# Minibinder design against a Laceyella cupin

The target was a cupin from Laceyella.

Target sequence: MRIFRFNTHLVQRIDKFDSHNAFVNPVLSTNGFVQVGCFFVQPSGLIGLHPAVANRLFIVVQGKGWVRSDASAPVFVEMGDVIYWEEGEWHEVGSDDGMMAFVVEGKTVNPGKFSLVAQK

Starting binder sequence: GLAFVARFVDPPDATIEERDRIAEEFEREGDRIAPDDPEAAFALRFAFFVFVIVLIFNADSPEEQAHANELMLRFFEMVERWQARVAEYRRRHS

The two are predicted to dock like this:
Amino acid sequence: MRIFRFNTHLVQRIDKFDSHNAFVNPVLSTNGFVQVGCFFVQPSGLIGLHPAVANRLFIVVQGKGWVRSDASAPVFVEMGDVIYWEEGEWHEVGSDDGMMAFVVEGKTVNPGKFSLVAQK
Amino acid sequence: GLAFVARFVDPPDATIEERDRIAEEFEREGDRIAPDDPEAAFALRFAFFVFVIVLIFNADSPEEQAHANELMLRFFEMVERWQARVAEYRRRHS
Repeated sequence: MRIFRFNTHLVQRIDKFDSHNAFVNPVLSTNGFVQVGCFFVQPSGLIGLHPAVANRLFIVVQGKGWVRSDASAPVFVEMGDVIYWEEGEWHEVGSDDGMMAFVVEGKTVNPGKFSLVAQK
Repeated sequence: GLAFVARFVDPPDATIEERDRIAEEFEREGDRIAPDDPEAAFALRFAFFVFVIVLIFNADSPEEQAHANELMLRFFEMVERWQARVAEYRRRHS
């Protein structure tokens, strides 16, 4: 048995892409196949418009917010929602009241591995 | 507070029954977390999530894939139970 502690000091502020009140913890990499991280979007927080560096699942685990692609209108999202962006797809995420999401990204990431119901 | 989490990272080749027992331990520990301890809640939730993600991406059969996806639903149920305890705690301490 090996015992570890999550390093809470690895939480990084997101300052790129005109982001504010948003943080990331890049906790896990599976040898370049899949990366798992956590995004903290504080009240009035924004992760500014940018292209996905790989296929990305954004899985809301607490709170509510909004997402959008390109110049499209925002779509409201809440806990239990899964948002998928393909590599190169421009996207933006925000929250009025705060949101925490777990992010799964990698070249082979796709929603087909999950038991999901499409949202409108 | 976080020592429990590391015990559940290792078993990629466990049977479905063994994986289910590990998930039950995550659920029991999650239900034990005090509503005023968000750091412990985050640590356990992230560890359980990572465990499930590893199972989803390493599933070798339709049965393993279906079970891993069921564990994702149980993960959200555990999160919802903790949030309900937080809401009740805040009502009593407002």

All structures here were modelled, and every effect on binding is a prediction drawn from them, not a measurement.

Variant 1. Swapping Arg45 to Met was predicted to strengthen binding over the starting design. In the binder's third helix, Arg45 had hydrogen bonded to target Gln62, whereas the methionine lay against target Met100 and Phe102 in a shifted pose. A flexible, nonpolar side chain probably suited this hydrophobic strand surface better than a charged one. This variant became the current lead.

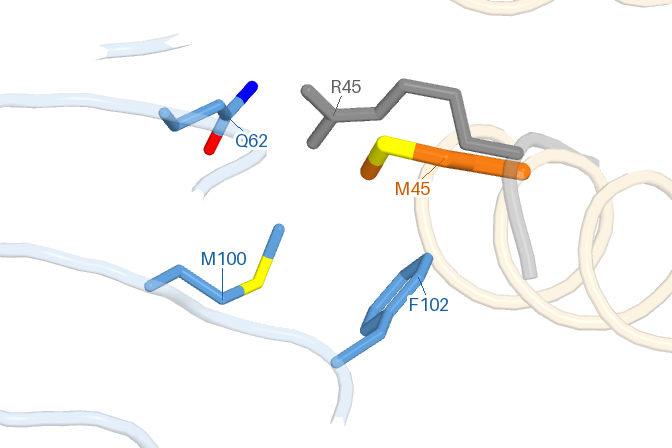
Arg45 to Met near target Gln62, Met100 and Phe102, with the old side chain gray, the new one orange and target residues blue. The close-ups each come from a single predicted structure, whose polar contacts are dashed; the text goes by what most predictions agree on, which may be fewer bonds.

Variant 2. With Met45 to Tyr and Phe49 to Met, predicted binding was severely impaired. Met45 had touched target Phe102 and Met100, while Phe49 had covered target Val36, Ile59, Phe102 and Val104. The variant could not be placed reliably on the target, so its contacts were unknown. Crowding at 45 or loss of the ring at 49 could have been responsible, and neither change was kept.

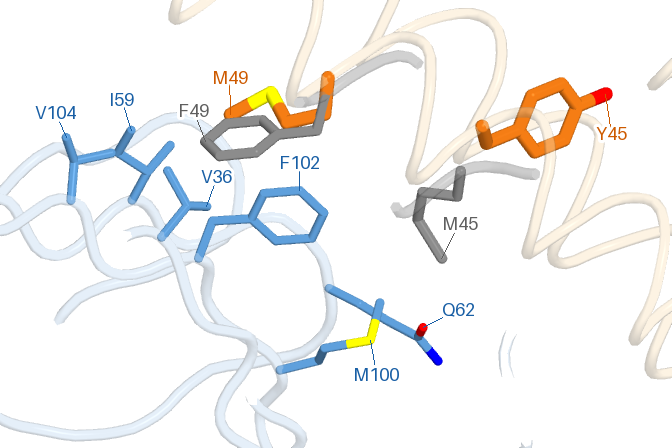
Met45 to Tyr and Phe49 to Met, with target Val36, Ile59, Met100, Phe102 and Val104.

Variant 3. The variant with Val5 to Leu and Trp82 to Tyr performed better than the current lead in the predictions. Position 5, in the binder's N-terminal loop, had no stable target contact either way, and Tyr82, in the fourth helix, only grazed target Gln62. The binder shifted, and its Met45 left target Met100. These contacts did not explain the gain, but both changes were carried forward.

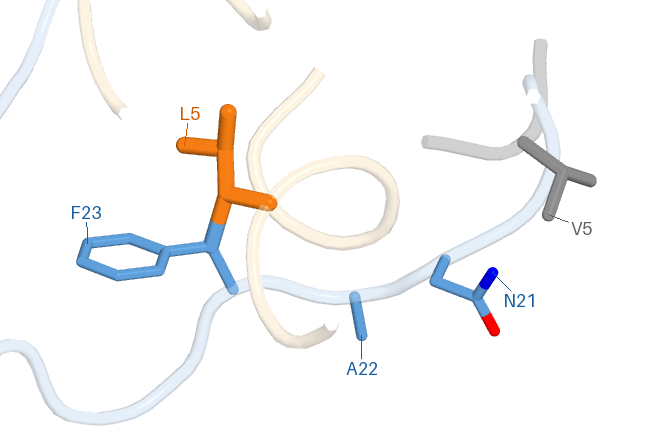
Val5 to Leu near target Asn21, Ala22 and Phe23, with the old binder overlaid on the new pose.

Variant 4. Predicted affinity after Pro12 to Val was reduced. Neither residue at this first-helix position engaged the target. As the binder moved, its Gln83 reached target Gln62 and its Val79 lost target Val61. Proline restricts the backbone, so the effect may have come through the binder's own shape. Pro12 stayed.

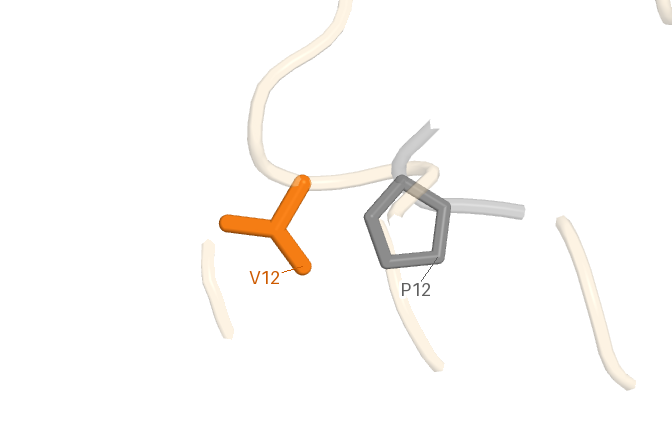
Pro12 to Val, with no target residue close enough to draw.

Variant 5. Upon changing Glu24 to Tyr, Glu25 to Gln and Asn69 to Phe, the complex was predicted to form far less readily. The first two positions, in the second helix, stayed off the interface. Asn69, in the fourth helix, had hydrogen bonded to the backbone of target Lys113 and Ser115. Phenylalanine cannot make those bonds, and it rested instead against target Phe6, Lys113, Phe114, Leu116 and Val117. Binder Gln65 also lost its bond to Lys113, and binder Ile53 and Phe57 lost target Phe114. New contacts elsewhere, including a bond from the binder's Ala59 backbone to Lys113, apparently did not compensate. The disrupted hold on this target loop was a likely cause, though untested alone, and the variant was dropped.

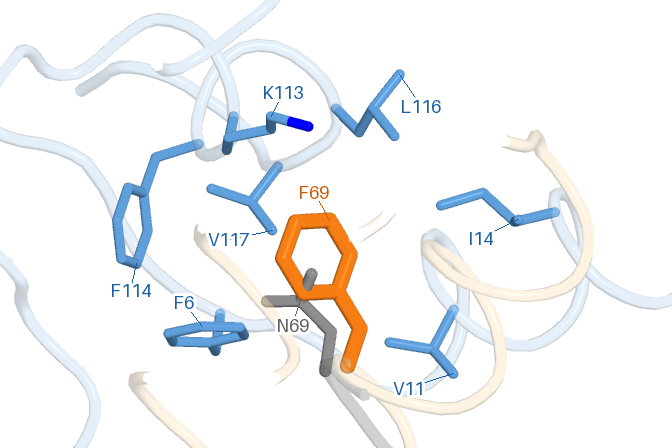
Asn69 to Phe with target Phe6, Lys113, Phe114, Leu116 and Val117, the old binder overlaid on the new pose.

Variant 6. Swapping Ala43 to Ile left a weaker predicted binder. This third-helix position made no lasting target contact with either side chain. In the altered pose, the binder's Phe57 backbone bonded to target Lys113 and its Gln83 met target Gln62, but its Val79 left target Val61. The bulkier residue may have disturbed the binder's own packing, and Ala43 was retained.

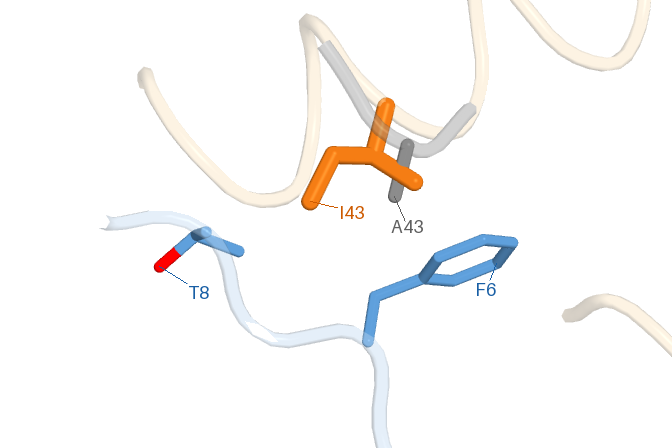
Ala43 to Ile near target Phe6 and Thr8, with the old binder overlaid on the new pose.

Variant 7. In modelled binding, the Glu80 to Arg variant was essentially unchanged. Although the pose moved, both side chains leaned from the fourth helix onto target Met79. That contact probably relied on their aliphatic stems, which would explain why reversing the charge mattered little. The current lead kept Glu80.

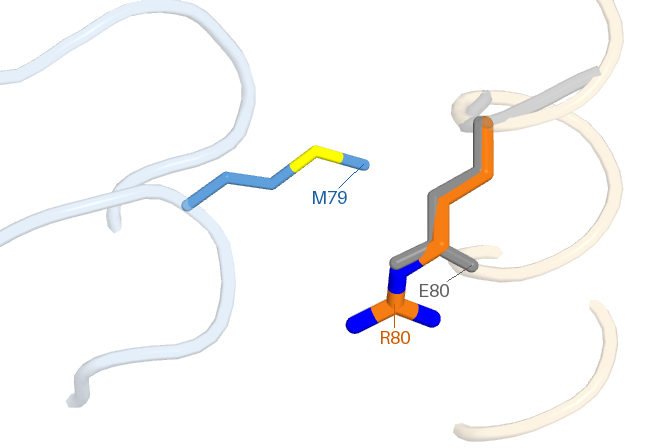
Glu80 to Arg beside target Met79, with the old binder overlaid on the new pose.

Variant 8. Carrying Asp20 to Asn, Asn58 to Gln and Val79 to Ala, this variant was computed to perform worse than the current lead. Positions 20 and 58 had no persistent target contacts before or after. Binder Val79, in the fourth helix, had sat against target Val61 and Met79, which alanine hardly reached, and binder Phe76 also lost Met79. Giving up packing with nothing to replace it plausibly contributed. None of the changes was adopted.

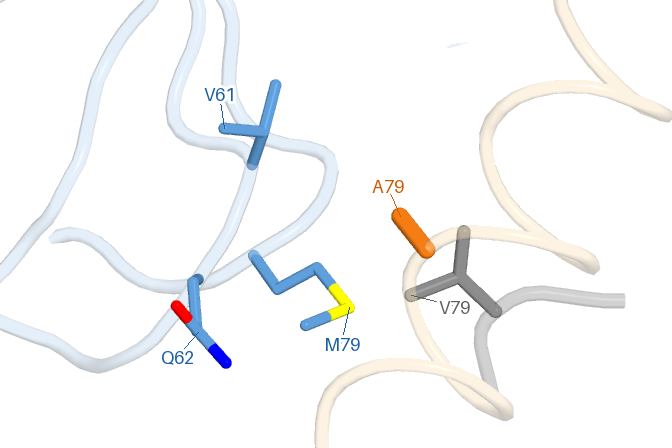
Val79 to Ala with target Val61, Gln62 and Met79.

Variant 9. After Phe4 to Glu, Arg7 to Leu and Glu25 to Gln, expected affinity fell. None of these positions, in the N-terminal loop and second helix, held the target in either design. The binder shifted and its Phe57 lost target Val109, but the contacts did not show which change was responsible. All were discarded.

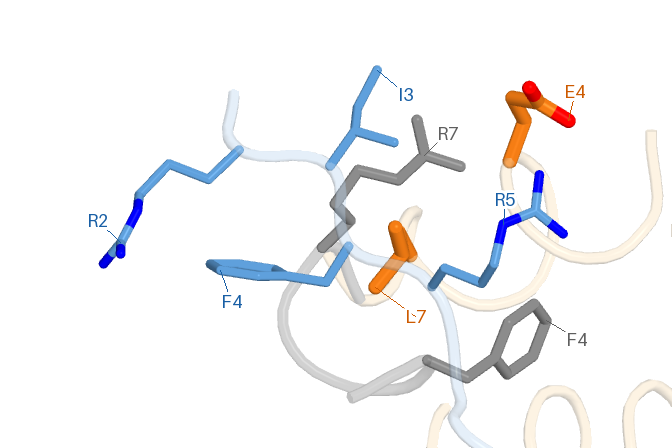
Phe4 to Glu and Arg7 to Leu near target Arg2, Ile3, Phe4 and Arg5, with the old binder overlaid on the new pose.

Variant 10. With Leu5 to Val and Asn69 to Ser, the complex was expected to form less readily. Ser69 only brushed target Ser115 and made none of the asparagine's backbone bonds, and binder Gln65 again lost its bond to target Lys113. The restored Val5 touched target Gln35, while binder Phe57 and Gln83 gained target Val34 and Met79, respectively. Together with variant 5, this suggested that position 69 needed both the reach and the amide of asparagine, although neither variant changed it alone. Leu5 and Asn69 remained.

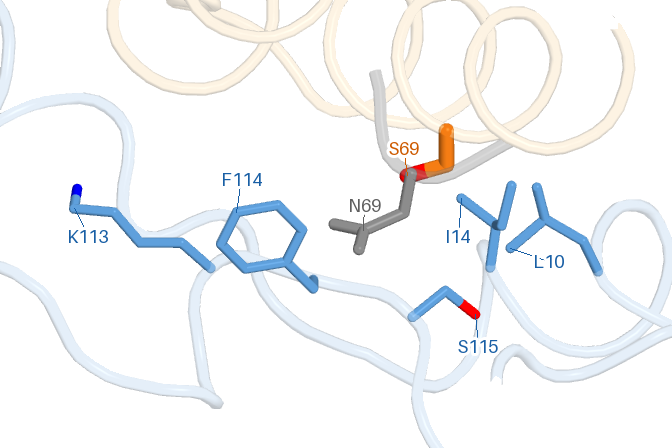
Asn69 to Ser with target Leu10, Ile14, Lys113, Phe114 and Ser115.

Variant 11. Swapping Ile22 to Trp was predicted to weaken binding. Both residues sat in the second helix, clear of the target, yet the pose changed and binder Val79 lost target Val61. The large indole may have fitted poorly within the binder, though the interface contacts could not establish that. Ile22 was kept.

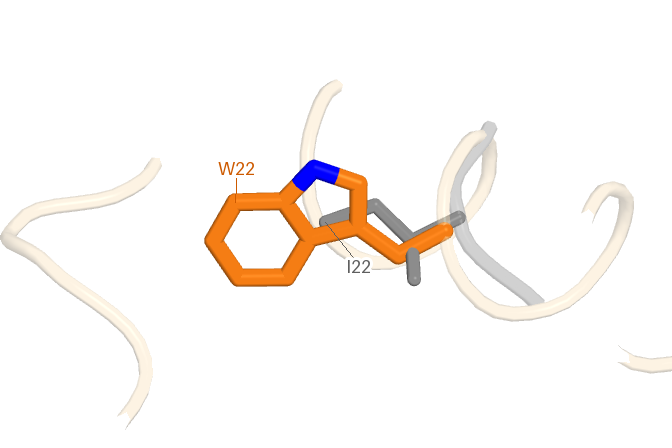
Ile22 to Trp, with the old binder overlaid on the new pose and no target residue close enough to draw.

Variant 12. For the variant with Leu5 to Ala, Ala23 to Ile and Glu25 to Pro, modelled binding was impaired. No old or new side chain at these positions engaged the target, but binder Phe42 slipped off target Phe102. Proline interrupts helical hydrogen bonding and may have distorted the second helix, though its effect was not separated from the others. The current lead stood.

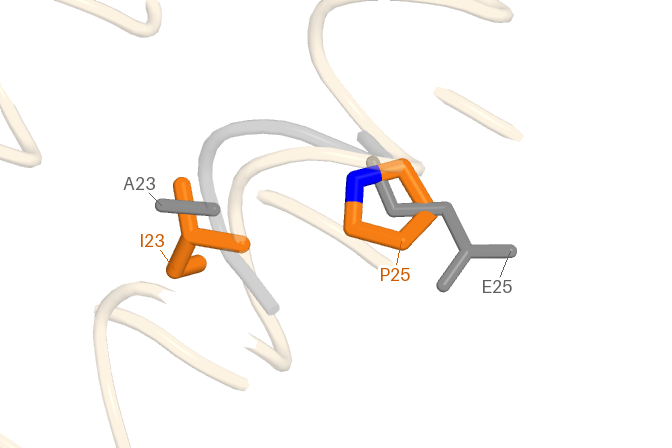
Ala23 to Ile and Glu25 to Pro, with the old binder overlaid on the new pose and no target residue close enough to draw.

Variant 13. Combining Val9 to Ala, Val79 to Ser and Glu80 to Arg gave a variant predicted to outperform the current lead. Where binder Val79 had offered only nonpolar packing, Ser79 hydrogen bonded to the backbone of target Val61 and, through both its side chain and backbone, to target Gln62. Binder Gln83 also settled against Gln62, Arg80 kept the contact with target Met79, and position 9 stayed off the interface. Since Arg80 alone had been neutral, the serine's bonds were the likeliest explanation, but a contribution from Ala9 could not be excluded. All three changes passed into the current lead.

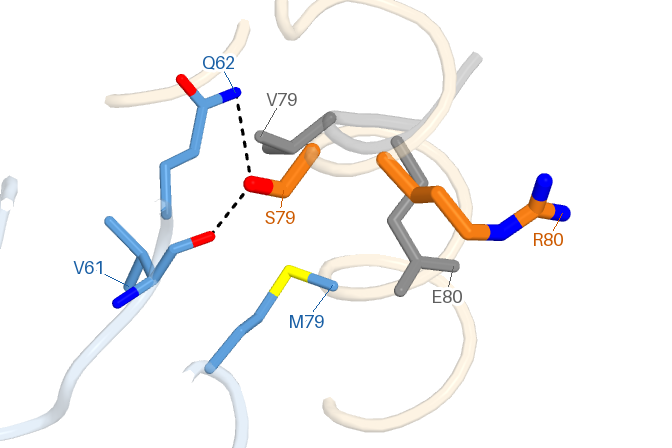
Val79 to Ser and Glu80 to Arg with target Val61, Gln62 and Met79, the old binder overlaid on the new pose.

Variant 14. Following Phe8 to Leu and Ala43 to Ile, computed affinity was lower. The pose shifted, but neither the loop position 8 nor the helical position 43 had a regular target partner, so the contacts offered no explanation. Ile43 had already been unfavorable alone in variant 6, and the effect of Leu8 remained unknown. Both were left out.

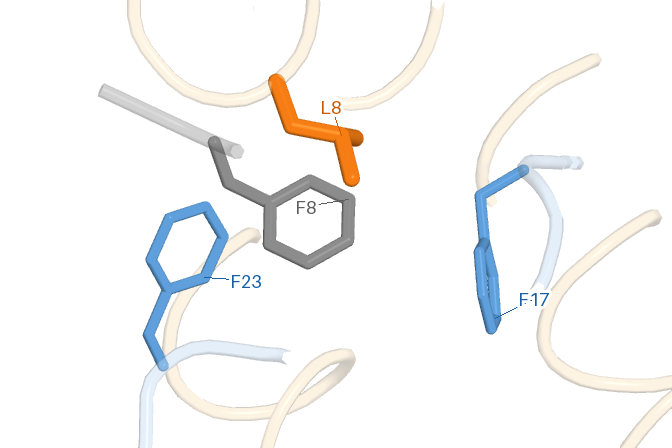
Phe8 to Leu near target Phe17 and Phe23, with the old binder overlaid on the new pose.

Variant 15. Upon changing Met45 to Tyr, Ser79 to Ile and Val86 to Ser, the modelled complex formed much less readily. Tyr45 lost the methionine's contact with target Phe102. Binder Ile79 touched target Met79 but gave up the serine's hydrogen bonds, and Ser86 abandoned the valine's packing against target Gln62 and Met100. Binder Phe42 also left target Cys38, while Phe57 gained target Lys113. Each change removed an interaction, so none could be singled out, and the variant was set aside.

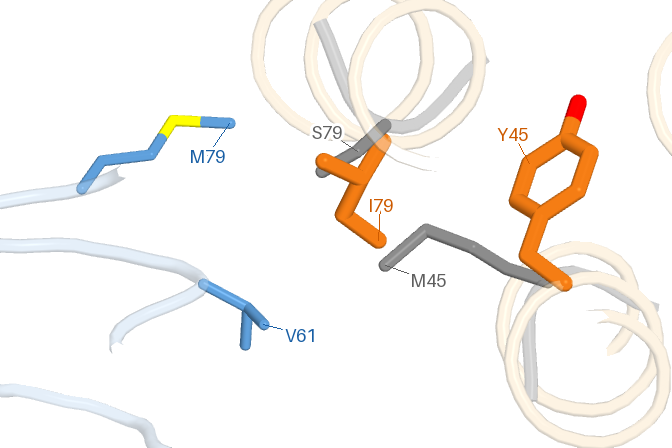
Met45 to Tyr and Ser79 to Ile with target Val61 and Met79, the old binder overlaid on the new pose.

Variant 16. Swapping Pro62 to Val, Phe75 to Leu and Gln83 to Met, all in the fourth helix, produced a weaker binder in the model. Binder position 62 stayed off the target, and Met83 lay against target Gln62 as the glutamine had. Leu75 kept target Phe102 but lost Val61, suggesting that the larger ring bridged them better. Binder Val50 also lost target Val36 as Val54 gained target Val27. The cause was not isolated, and the changes were not kept.

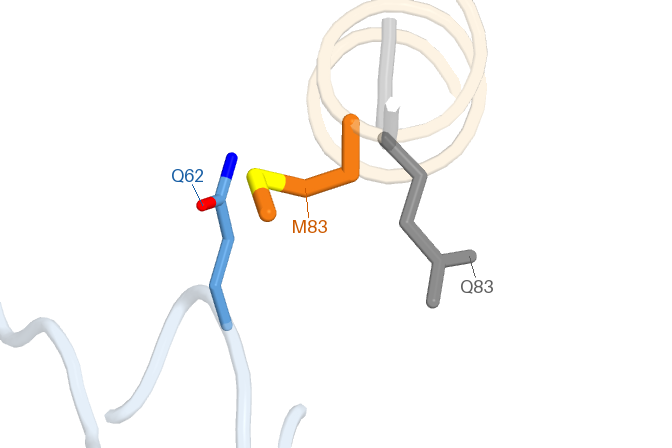
Gln83 to Met beside target Gln62, with the old binder overlaid on the new pose.

Variant 17. Predicted binding for the Pro38 to Ala variant was impaired. Neither residue, early in the third helix, held the target directly. However, binder Val50 came off target Val36, and Ser79 lost its hydrogen bonds to target Gln62. The proline may have helped position the helices that faced the target, and it was retained.

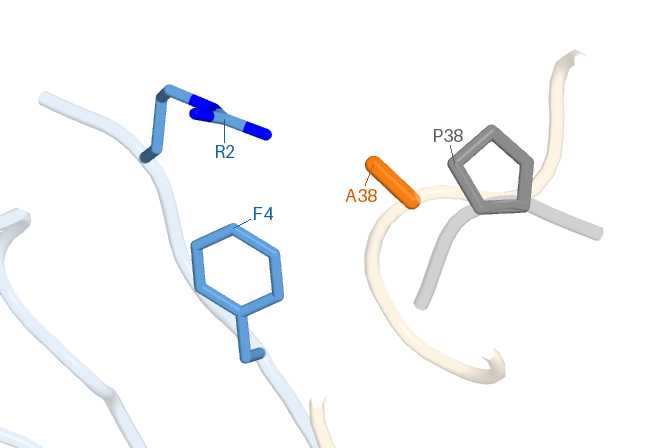
Pro38 to Ala near target Arg2 and Phe4, with the old binder overlaid on the new pose.

Variant 18. The variant with Phe57 to Tyr and Met72 to Val was predicted to perform on par with the current lead. Binder Phe57 had nestled among target Leu28, Val34, Val104, Val109 and Phe114, whereas tyrosine only skimmed that region, including target Leu57, Asn110 and Lys113. Val72 lost the methionine's contact with target Phe6 and scarcely reached Phe114. Binder Phe76 also left Phe6, and Gln65 stopped packing against Lys113. A new hydrogen bond from binder Arg90 to target Gln62 may have offset the looser fit. The current lead was unchanged.

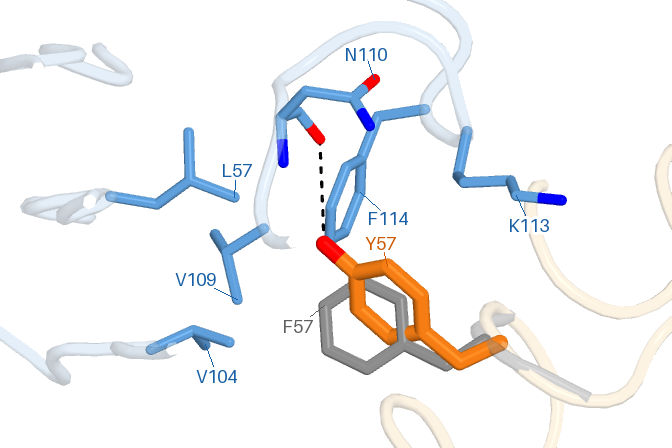
Phe57 to Tyr with target Leu57, Val104, Val109, Asn110, Lys113 and Phe114, the old binder overlaid on the new pose.

The best design overall was variant 13, which had a confidently modelled interface and was predicted to bind far better than the start. It carried Val5 to Leu, Val9 to Ala, Arg45 to Met, Val79 to Ser, Glu80 to Arg and Trp82 to Tyr.

Final binder sequence: GLAFLARFADPPDATIEERDRIAEEFEREGDRIAPDDPEAAFALMFAFFVFVIVLIFNADSPEEQAHANELMLRFFEMSRRYQARVAEYRRRHS

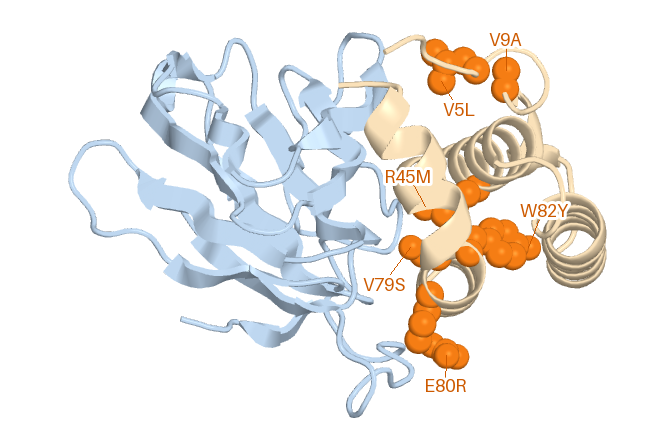
The final complex, with the target pale blue, the binder pale orange and side chains that differ from the start as orange spheres.

The predictions favored a broad hydrophobic face laid over the target's strands. Binder Phe42, Phe46, Phe49, Phe75 and Phe76 covered the surface around target Val36, Cys38, Ile59, Val61 and Phe102, while binder Ile53, Ile56 and Phe57 reached toward target Phe114. Flexible, nonpolar methionine was preferred to arginine at binder position 45, and Val86 added packing against target Gln62 and Met100.

Around that face, the models favored polar side chains able to bond to the target's backbone: Gln65 and Asn69 for the loop from target Lys113 to Ser115, and a small hydroxyl, Ser79, for target Val61 and the neighboring Gln62. Binder position 80 accepted either charge.

The predictions argued against tyrosine at 45, replacing Asn69, and alanine or isoleucine at 79, though these were only tried alongside other changes. They also argued against replacing Pro12 or Pro38 and against enlarging Ile22 or Ala43, since each of those changes alone lowered predicted binding from a position with no stable target contact.